# Swapping residues in a nanobody against an ASCH domain protein

The target is an ASCH domain-containing protein from Cytophagaceae.

Target sequence: MTLGFRTKWGKPPRPTEFEEKILDGRKKHTLREDPKDRWKAGNSIQFVVGNRTKDRRQFATGECTATQSVYLYTEIDSGRIGIQVNGRTLNRQAIELFVLNDGFDSLVEFDNWFRPLIENAPGKLLIRKLIHWTNLRY

Starting nanobody, numbered sequentially along the chain: DVQLQASGGGSVQAGGSLRLSCVASQNISDFFLIGWYRQVPGSQRERVALIVNTIIAYAGSVEGRFTISRDNAKNSIYLQMNNLKPEDSAVYYCRAVNSNDYWGQGTQVTVSS

Here is the predicted structure of the unmutated complex.
């Protein structure tokens, strides 16, 4: 199964460095839509940049080691992004680690990426599959 | 502290094969990254092949010709090099990373046309 990674993001666009972070072990997972529940432990992964473009390039192969269910939302009291993994609410320290493990440099960058998606989601609750290729678990 | 001992280099004609080995002084099963890199004089060390957790990656110039593997029982990292070309001539270094970053001493590969 293919995982495509953006090479640039933001306003103005800056390099995501997701390829580098995957290949040096910093990026340990990704959040994807999976409404048909297709991702499972044991699935092969093709790691790609420029997916669905003329510049498509596979840079690695791997294996899905696990999946976890993730809810992303805004906290009622603080307005900050909250994360539940398999129904367990992450505290602020665990959120910071989650963000780094997902390949973002900071909570600010993660927020910029996901807040619009949360706000446009039904009920302001973004549902994602966390796809792992390491032994990390939440 | 971990020591990595690289071996298996040598001289070979173009189209030939070599198998590089890298033996660690202690258990490597907890290393999340193992790899082979190469360097020619006057150039930066470049990535050739990696295993990072479940991920395998090759430099484009060696894909389909080189195969990285590991044998945790022997504390060893391997690079099988087939269909060698003169541009593959370099010193090859093994690497292993856990909380620390370890490098082998290198082994010379020379491919003549």
């Amino acid at each position: 199964m293919t995982l495509g990674f953006r090479t640039k993001w933001g306003k103005p666009p800056r390099p995501t460095e997701f390829e580098e972070k995957i290949l040096d072990g910093r990026k340990k997972h990704t959040l994807r839509e999976d409404p048909k529940d297709r991702w499972k432990a044991g699935n092969s992964i093709q790691f790609v940049v420029g997916n669905r473009t003329k510049d498509r390039r596979q840079f690695a192969t791997g294996e899905c080691t696990a999946t976890q269910s993730v809810y992303l939302y805004t906290e009622i009291d603080s307005g900050r992004i909250g994360i539940q993994v398999n129904g367990r609410t992450l505290n602020r320290q665990a959120i910071e680690l989650f963000v780094l493990n997902d390949g973002f440099d900071s909570l600010v960058e993660f927020d910029n990426w996901f807040r619009p998606l949360i706000e446009n989601a039904p009920g302001k609750l973004l549902i994602r599959k966390l796809i792992h290729w390491t032994n990390l678990r939440y | 502290d971990v020591q990595l001992q690289a071996s298996g280099g040598g001289s070979v004609q173009a189209g030939g094969s070599l198998r590089l080995s890298c033996v660690a002084s202690q258990n490597i099963s907890d290393f999340f990254l193992i790899g082979w890199y190469r360097q020619v004089p006057g150039s930066q060390r470049e990535r050739v092949a990696l295993i990072v957790n479940t991920i395998i990656a090759y430099a484009g110039s060696v894909e389909g010709r080189f195969t990285i593997s590991r044998d945790n029982a022997k504390n060893s990292i391997y690079l099988q090099m087939n269909n060698l070309k003169p541009e593959d001539s370099a010193v090859y270094y093994c690497r292993a990373v856990n909380s620390n970053d370890y490098w082998g001493q290198g082994t010379q590969v020379t491919v003549s046309s």

All structures and binding effects here are computed, and it would take experiments to confirm them.

## CDR2 and CDR1

Would the T54N candidate be expected to bind the target more weakly than the starting design, or more strongly?

Result: More weakly, most likely. The binder's T54, in CDR2, hydrogen-bonds to the backbone of the target's E63 and W133 and rests against E63. Asparagine gives all of that up and touches the target's T65 instead. The lost hydrogen bonds are the likely cost, so the starting design remains the running best.

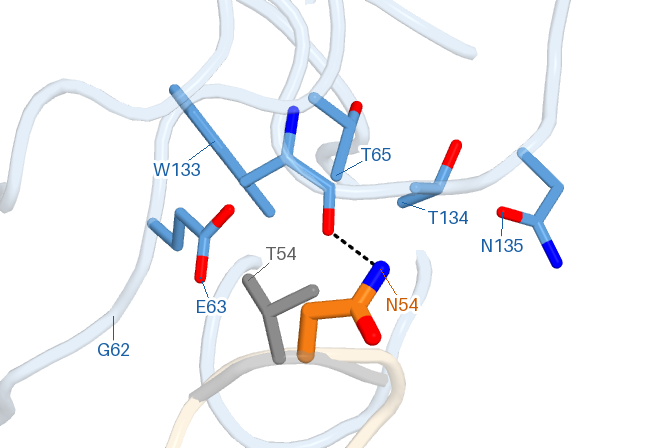
T54N near the target's E63, T65 and W133, with the old side chain in gray, the new one in orange and target residues in blue. Throughout, dashed lines are the polar contacts of just the one model drawn; the text follows the consensus of the predictions, so the two can differ.

Can I order F32I without worrying about a predicted loss of binding?

Result: No, binding likely drops. The binder's F32, in CDR1, only grazes the target's D24 and G25, and isoleucine makes no lasting contact at all. Such a light touch hardly explains the drop, though the ring may also help support the binder's own loops.

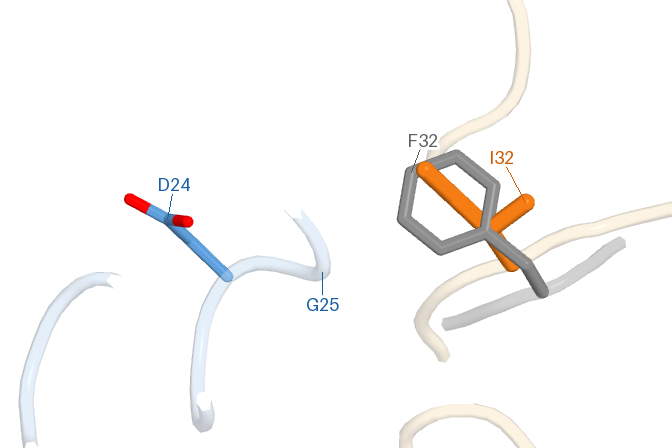
F32I beside the target's D24 and G25.

If I55V were made, would you expect a stronger or weaker binder?

Result: Stronger. The binder's I55 sits against the target's aromatic F47 and W133. Valine, one carbon smaller, keeps those contacts and adds the target's I22. A shorter side chain gaining a neighbor suggests that it settles more snugly into this hydrophobic patch. I55V is carried forward as the running best.

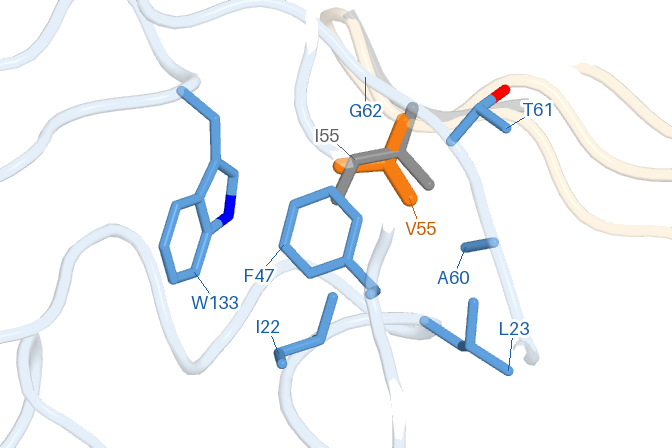
I55V among the target's I22, F47 and W133.

Does V52Y reduce the binder's predicted affinity for the target?

Result: Yes, sharply. The binder's V52 lies against L23, in a target helix, a natural pairing of small and medium hydrophobic side chains. With tyrosine, the complex can no longer be modelled with confidence, so there are no new contacts to trust. The ring may simply be too large for the space.

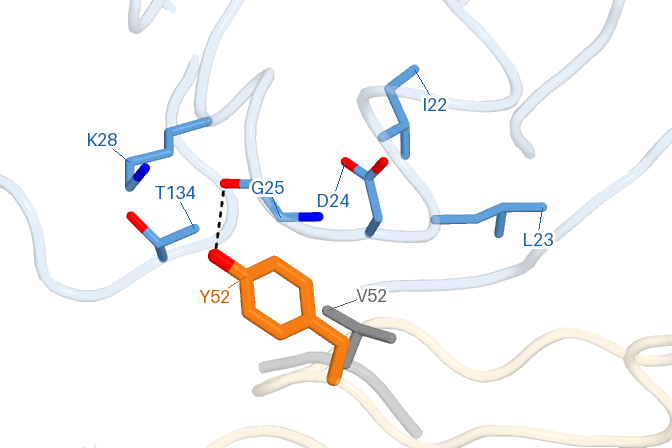
V52Y near the target's I22, L23 and D24.

Is the Y58P candidate predicted to retain less affinity than the running best?

Result: Yes, it retains less. The binder's Y58 has no persistent contact with the target, while proline just brushes the target's F59. The contacts don't account for the loss. Proline restricts the backbone and lacks an amide hydrogen, so it may disturb the neighboring stretch of CDR2.

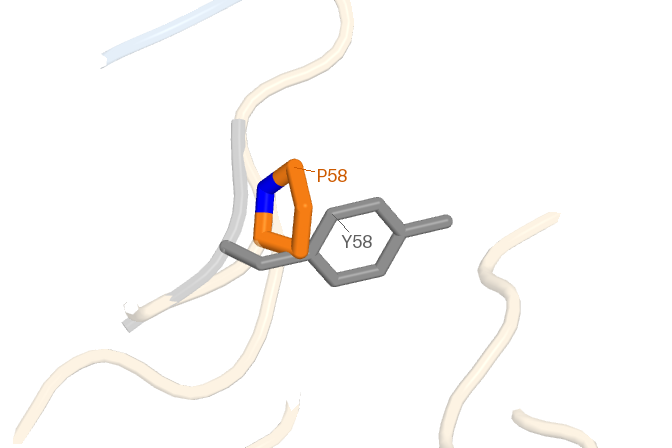
Y58P, with no target residue close enough to be drawn.

Would the V52F candidate be expected to bind more weakly than the running best, or more strongly?

Result: Much more weakly, most likely. Valine's contact with the target's L23 again gives way to a complex with no reliable placement. Phenylalanine lacks tyrosine's hydroxyl and also fares badly, which points to the bulk of the ring as the problem.

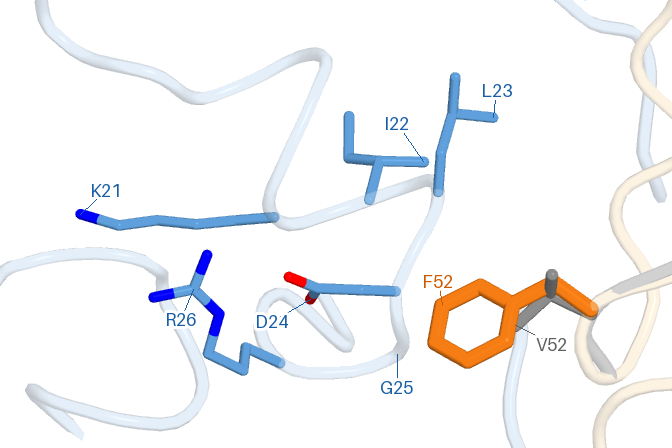
V52F laid onto the earlier design's pose, near the target's I22, L23 and D24.

Can I order F32V and expect to keep the binding?

Result: No, predicted binding falls. In the running best, the binder's F32 makes only glancing contact with the target's D24, and valine loses even that. Both smaller, branched replacements do worse, so the ring seems to contribute more than its contacts reveal. F32 stays.

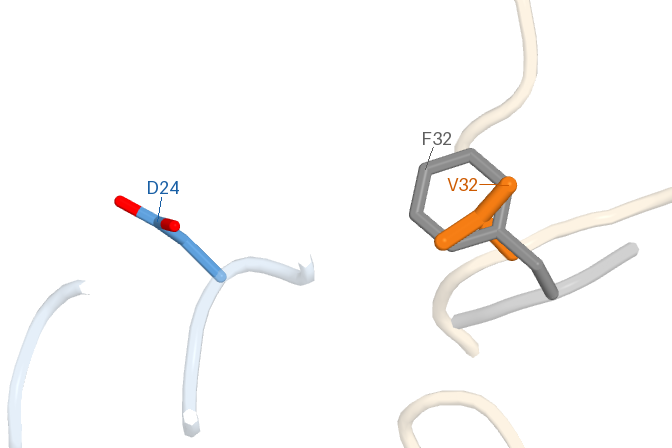
F32V beside the target's D24.

## Along the target's strands and its T134 loop

If T54Y were made, would you expect a stronger or weaker binder?

Result: Stronger. Threonine already hydrogen-bonds to the backbone of the target's E63 and W133. With tyrosine, the binder's main chain bonds to the backbone of those same residues. The new residue also lies against the target's T65, W133, T134 and N135, and hydrogen-bonds to N135.

Unlike asparagine, tyrosine preserves the links to the backbone while covering more surface, which probably explains the gain. The running best is now T54Y/I55V.

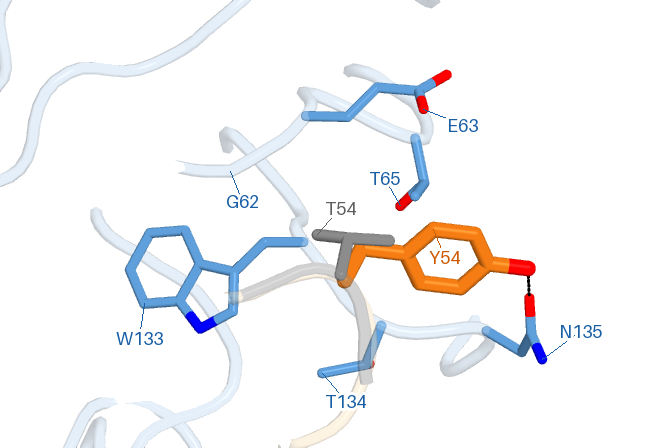
T54Y with the target's E63, T65, W133, T134 and N135.

Does I56Q reduce the binder's predicted affinity for the target?

Result: No, it leaves it about as is. The binder's I56 forms a backbone-to-backbone hydrogen bond with T61, in a target strand, and glutamine does the same. A bond between main chains needs no particular side chain, which may be why a polar residue can replace a hydrophobic one here. The running best keeps I56.

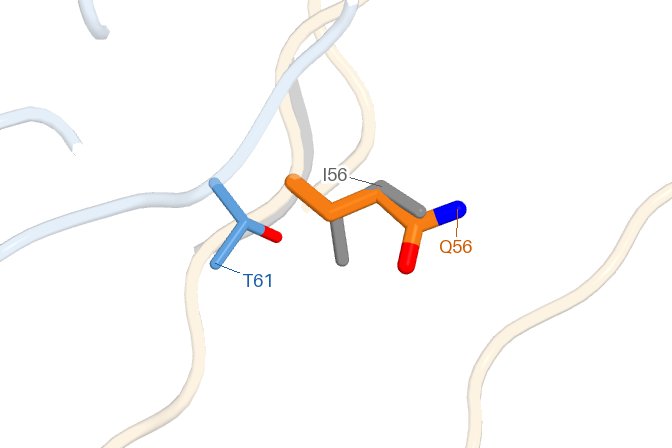
I56Q next to the target's T61.

Is the Y54E candidate predicted to retain less affinity than the running best?

Result: Yes, far less. The swap removes the ring that covers the target's T65 and W133 through N135, and no dependable binding pose emerges. Glutamate would also bring a negative charge close to the target's E63. Lost packing and repulsion are both plausible, and this candidate cannot separate them.

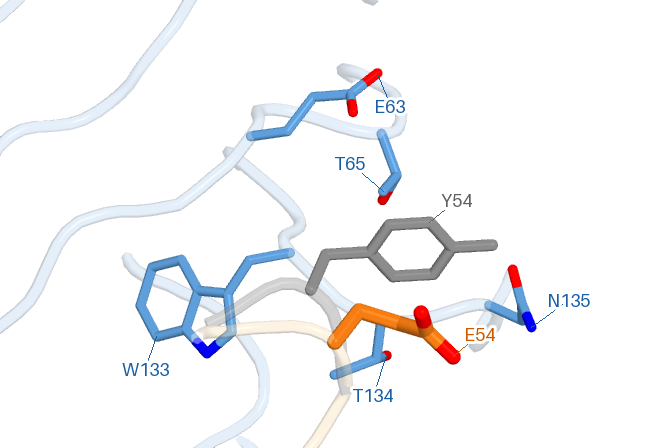
Y54E laid onto the earlier design's pose, near the target's E63, T65 and N135.

Would the N53Y candidate be expected to bind more weakly than the running best, or more strongly?

Result: More strongly, most likely. The binder's N53 touches only the target's T134. Tyrosine keeps that contact and reaches G25 and K28 in another target loop. A flat ring can lie well against glycine and the hydrocarbon part of lysine, so bridging the loops is a reasonable explanation. N53Y/T54Y/I55V becomes the running best.

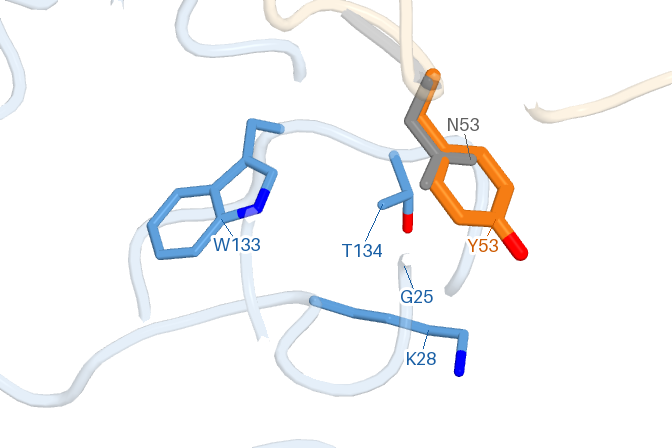
N53Y with the target's G25, K28 and T134.

Can I order I56V without worrying about a predicted loss of binding?

Result: Yes, binding should hold roughly steady. Valine maintains the same main-chain hydrogen bond to the target's T61 as isoleucine. Trimming a carbon helped at position 55, but here it has no apparent contact to improve. The running best is unchanged.

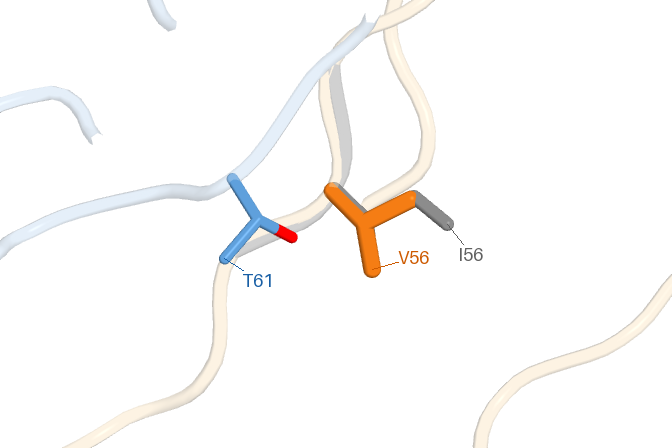
I56V next to the target's T61.

If Y53V were made, would you expect a stronger or weaker binder?

Result: Much weaker. The binder's Y53 spans the target's G25, K28 and T134, and with valine the predicted docking becomes uncertain. Lost reach may be only part of it, since the short asparagine did support a bound pose. Valine's branching next to the backbone could also suit this part of CDR2 poorly.

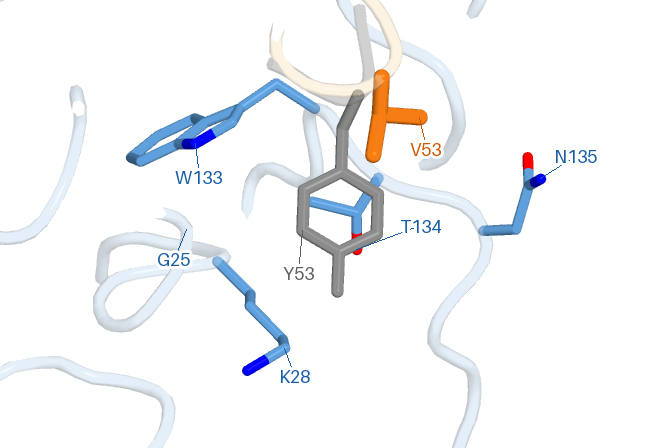
Y53V near the target's G25, K28 and T134.

## Around the target's L23

Does L50Y reduce the binder's predicted affinity for the target?

Result: Yes, by a large margin. The binder's L50, in CDR2, rests on the target's L23, and tyrosine still does, so the contacts alone don't explain the fall. A rigid ring with a polar tip may fit this spot less comfortably than leucine.

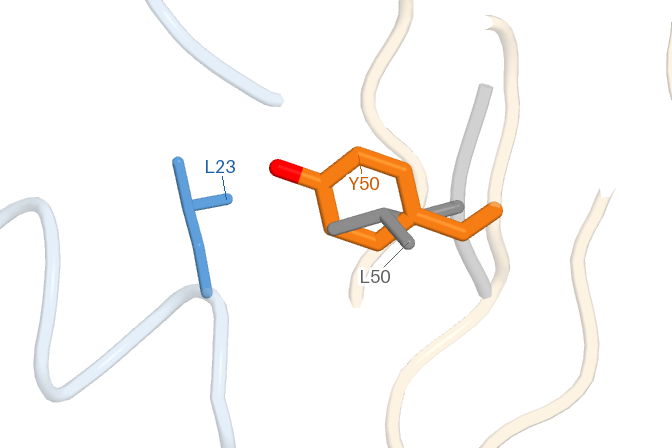
L50Y against the target's L23.

Is the L50E candidate predicted to retain less affinity than the running best?

Result: Yes, much less. Where leucine sits firmly against the target's L23, glutamate scarcely reaches it. The binder's A57 also loses its contact with the target's A60, so the disturbance spreads along CDR2. A charged group is probably a poor partner for this hydrophobic surface, and L50 stays.

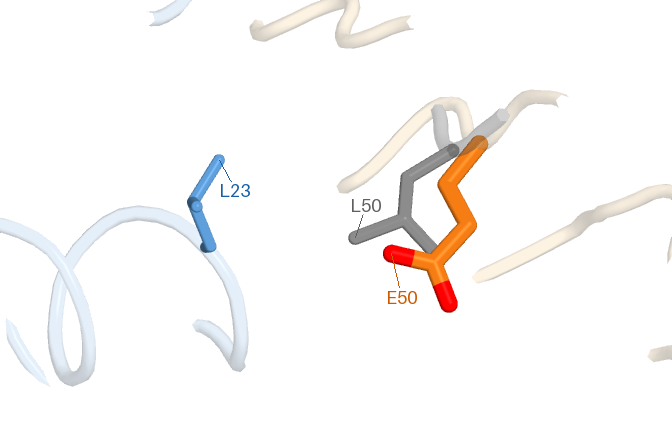
L50E beside the target's L23.

Would V52F, now added to N53Y/T54Y/I55V, be expected to bind more weakly than the running best, or more strongly?

Result: Far more weakly, most likely. Once more, replacing the valine that meets the target's L23 leaves no trustworthy model of the complex. The added contacts from the binder's Y53 and Y54 do not rescue it, consistent with a lack of room at position 52.

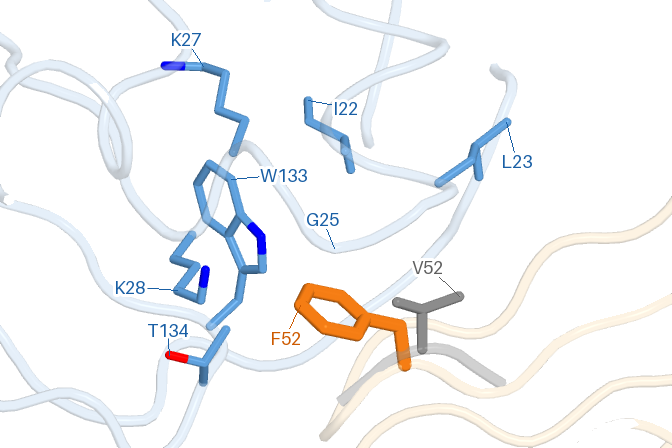
V52F near the target's I22, L23 and G25.

## Beside the target's T61

Can I order I56W and expect to keep the binding?

Result: Yes, predicted binding stays about level. Tryptophan retains isoleucine's backbone hydrogen bond to the target's T61 and also lays itself against T61 and G62. The extra contact brings no clear benefit, perhaps because the ring remains largely exposed. The running best keeps I56.

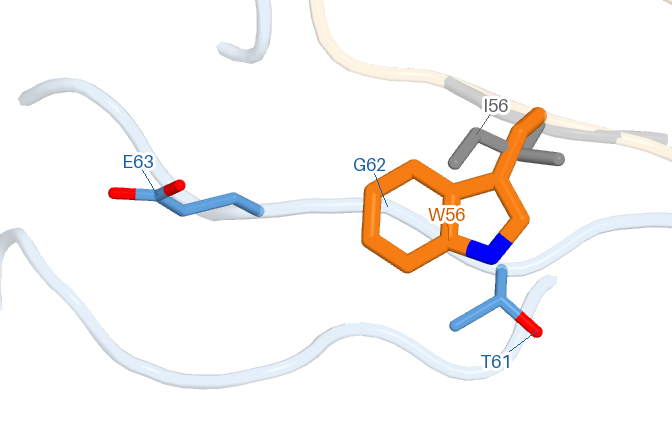
I56W beside the target's T61, G62 and E63.

If I56F were made, would you expect a stronger or weaker binder?

Result: Neither; it is comparable to before. Phenylalanine, like isoleucine, meets the target's T61 through a main-chain hydrogen bond and adds nothing further. Polar, small and aromatic replacements all come out alike, suggesting that the backbone does the work here. This swap is not carried forward.

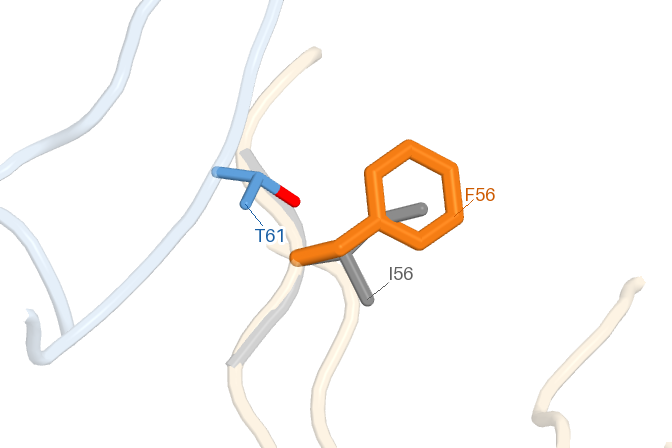
I56F next to the target's T61.

## What this target wants from a binder

The best design overall is N53Y/T54Y/I55V. It is predicted to bind far better than the starting nanobody, and its interface is modelled with confidence.

Final sequence: DVQLQASGGGSVQAGGSLRLSCVASQNISDFFLIGWYRQVPGSQRERVALIVYYVIAYAGSVEGRFTISRDNAKNSIYLQMNNLKPEDSAVYYCRAVNSNDYWGQGTQVTVSS

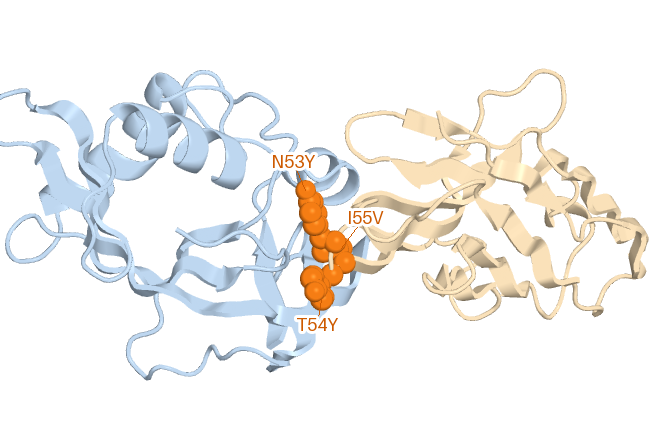
The whole final complex, with the target in pale blue, the binder in pale orange and the side chains that differ from the start as orange spheres.

The predictions favor an interface carried by the binder's CDR2, with compact hydrophobic side chains facing the target's hydrophobic ones. That means L50 and V52 against the target's L23, V55 against its I22, F47 and W133, and A57, which was never varied, against its A60.

Tyrosine is favored at binder positions 53 and 54, where there seems to be room for a ring. Y53 bridges the target's G25, K28 and T134. Y54 covers the target's T65 and W133 through N135, hydrogen-bonding to N135 and, through its backbone, to E63 and W133. Position 56 supplies a backbone bond to the target's T61 and accepts every side chain tried.

The predictions argue most strongly against aromatic rings at binder positions 50 and 52, glutamate at 50 or 54, and valine at 53. They also disfavor asparagine at 54, proline at 58, and trading F32 for isoleucine or valine, even though F32 and Y58 make little or no direct contact with the target.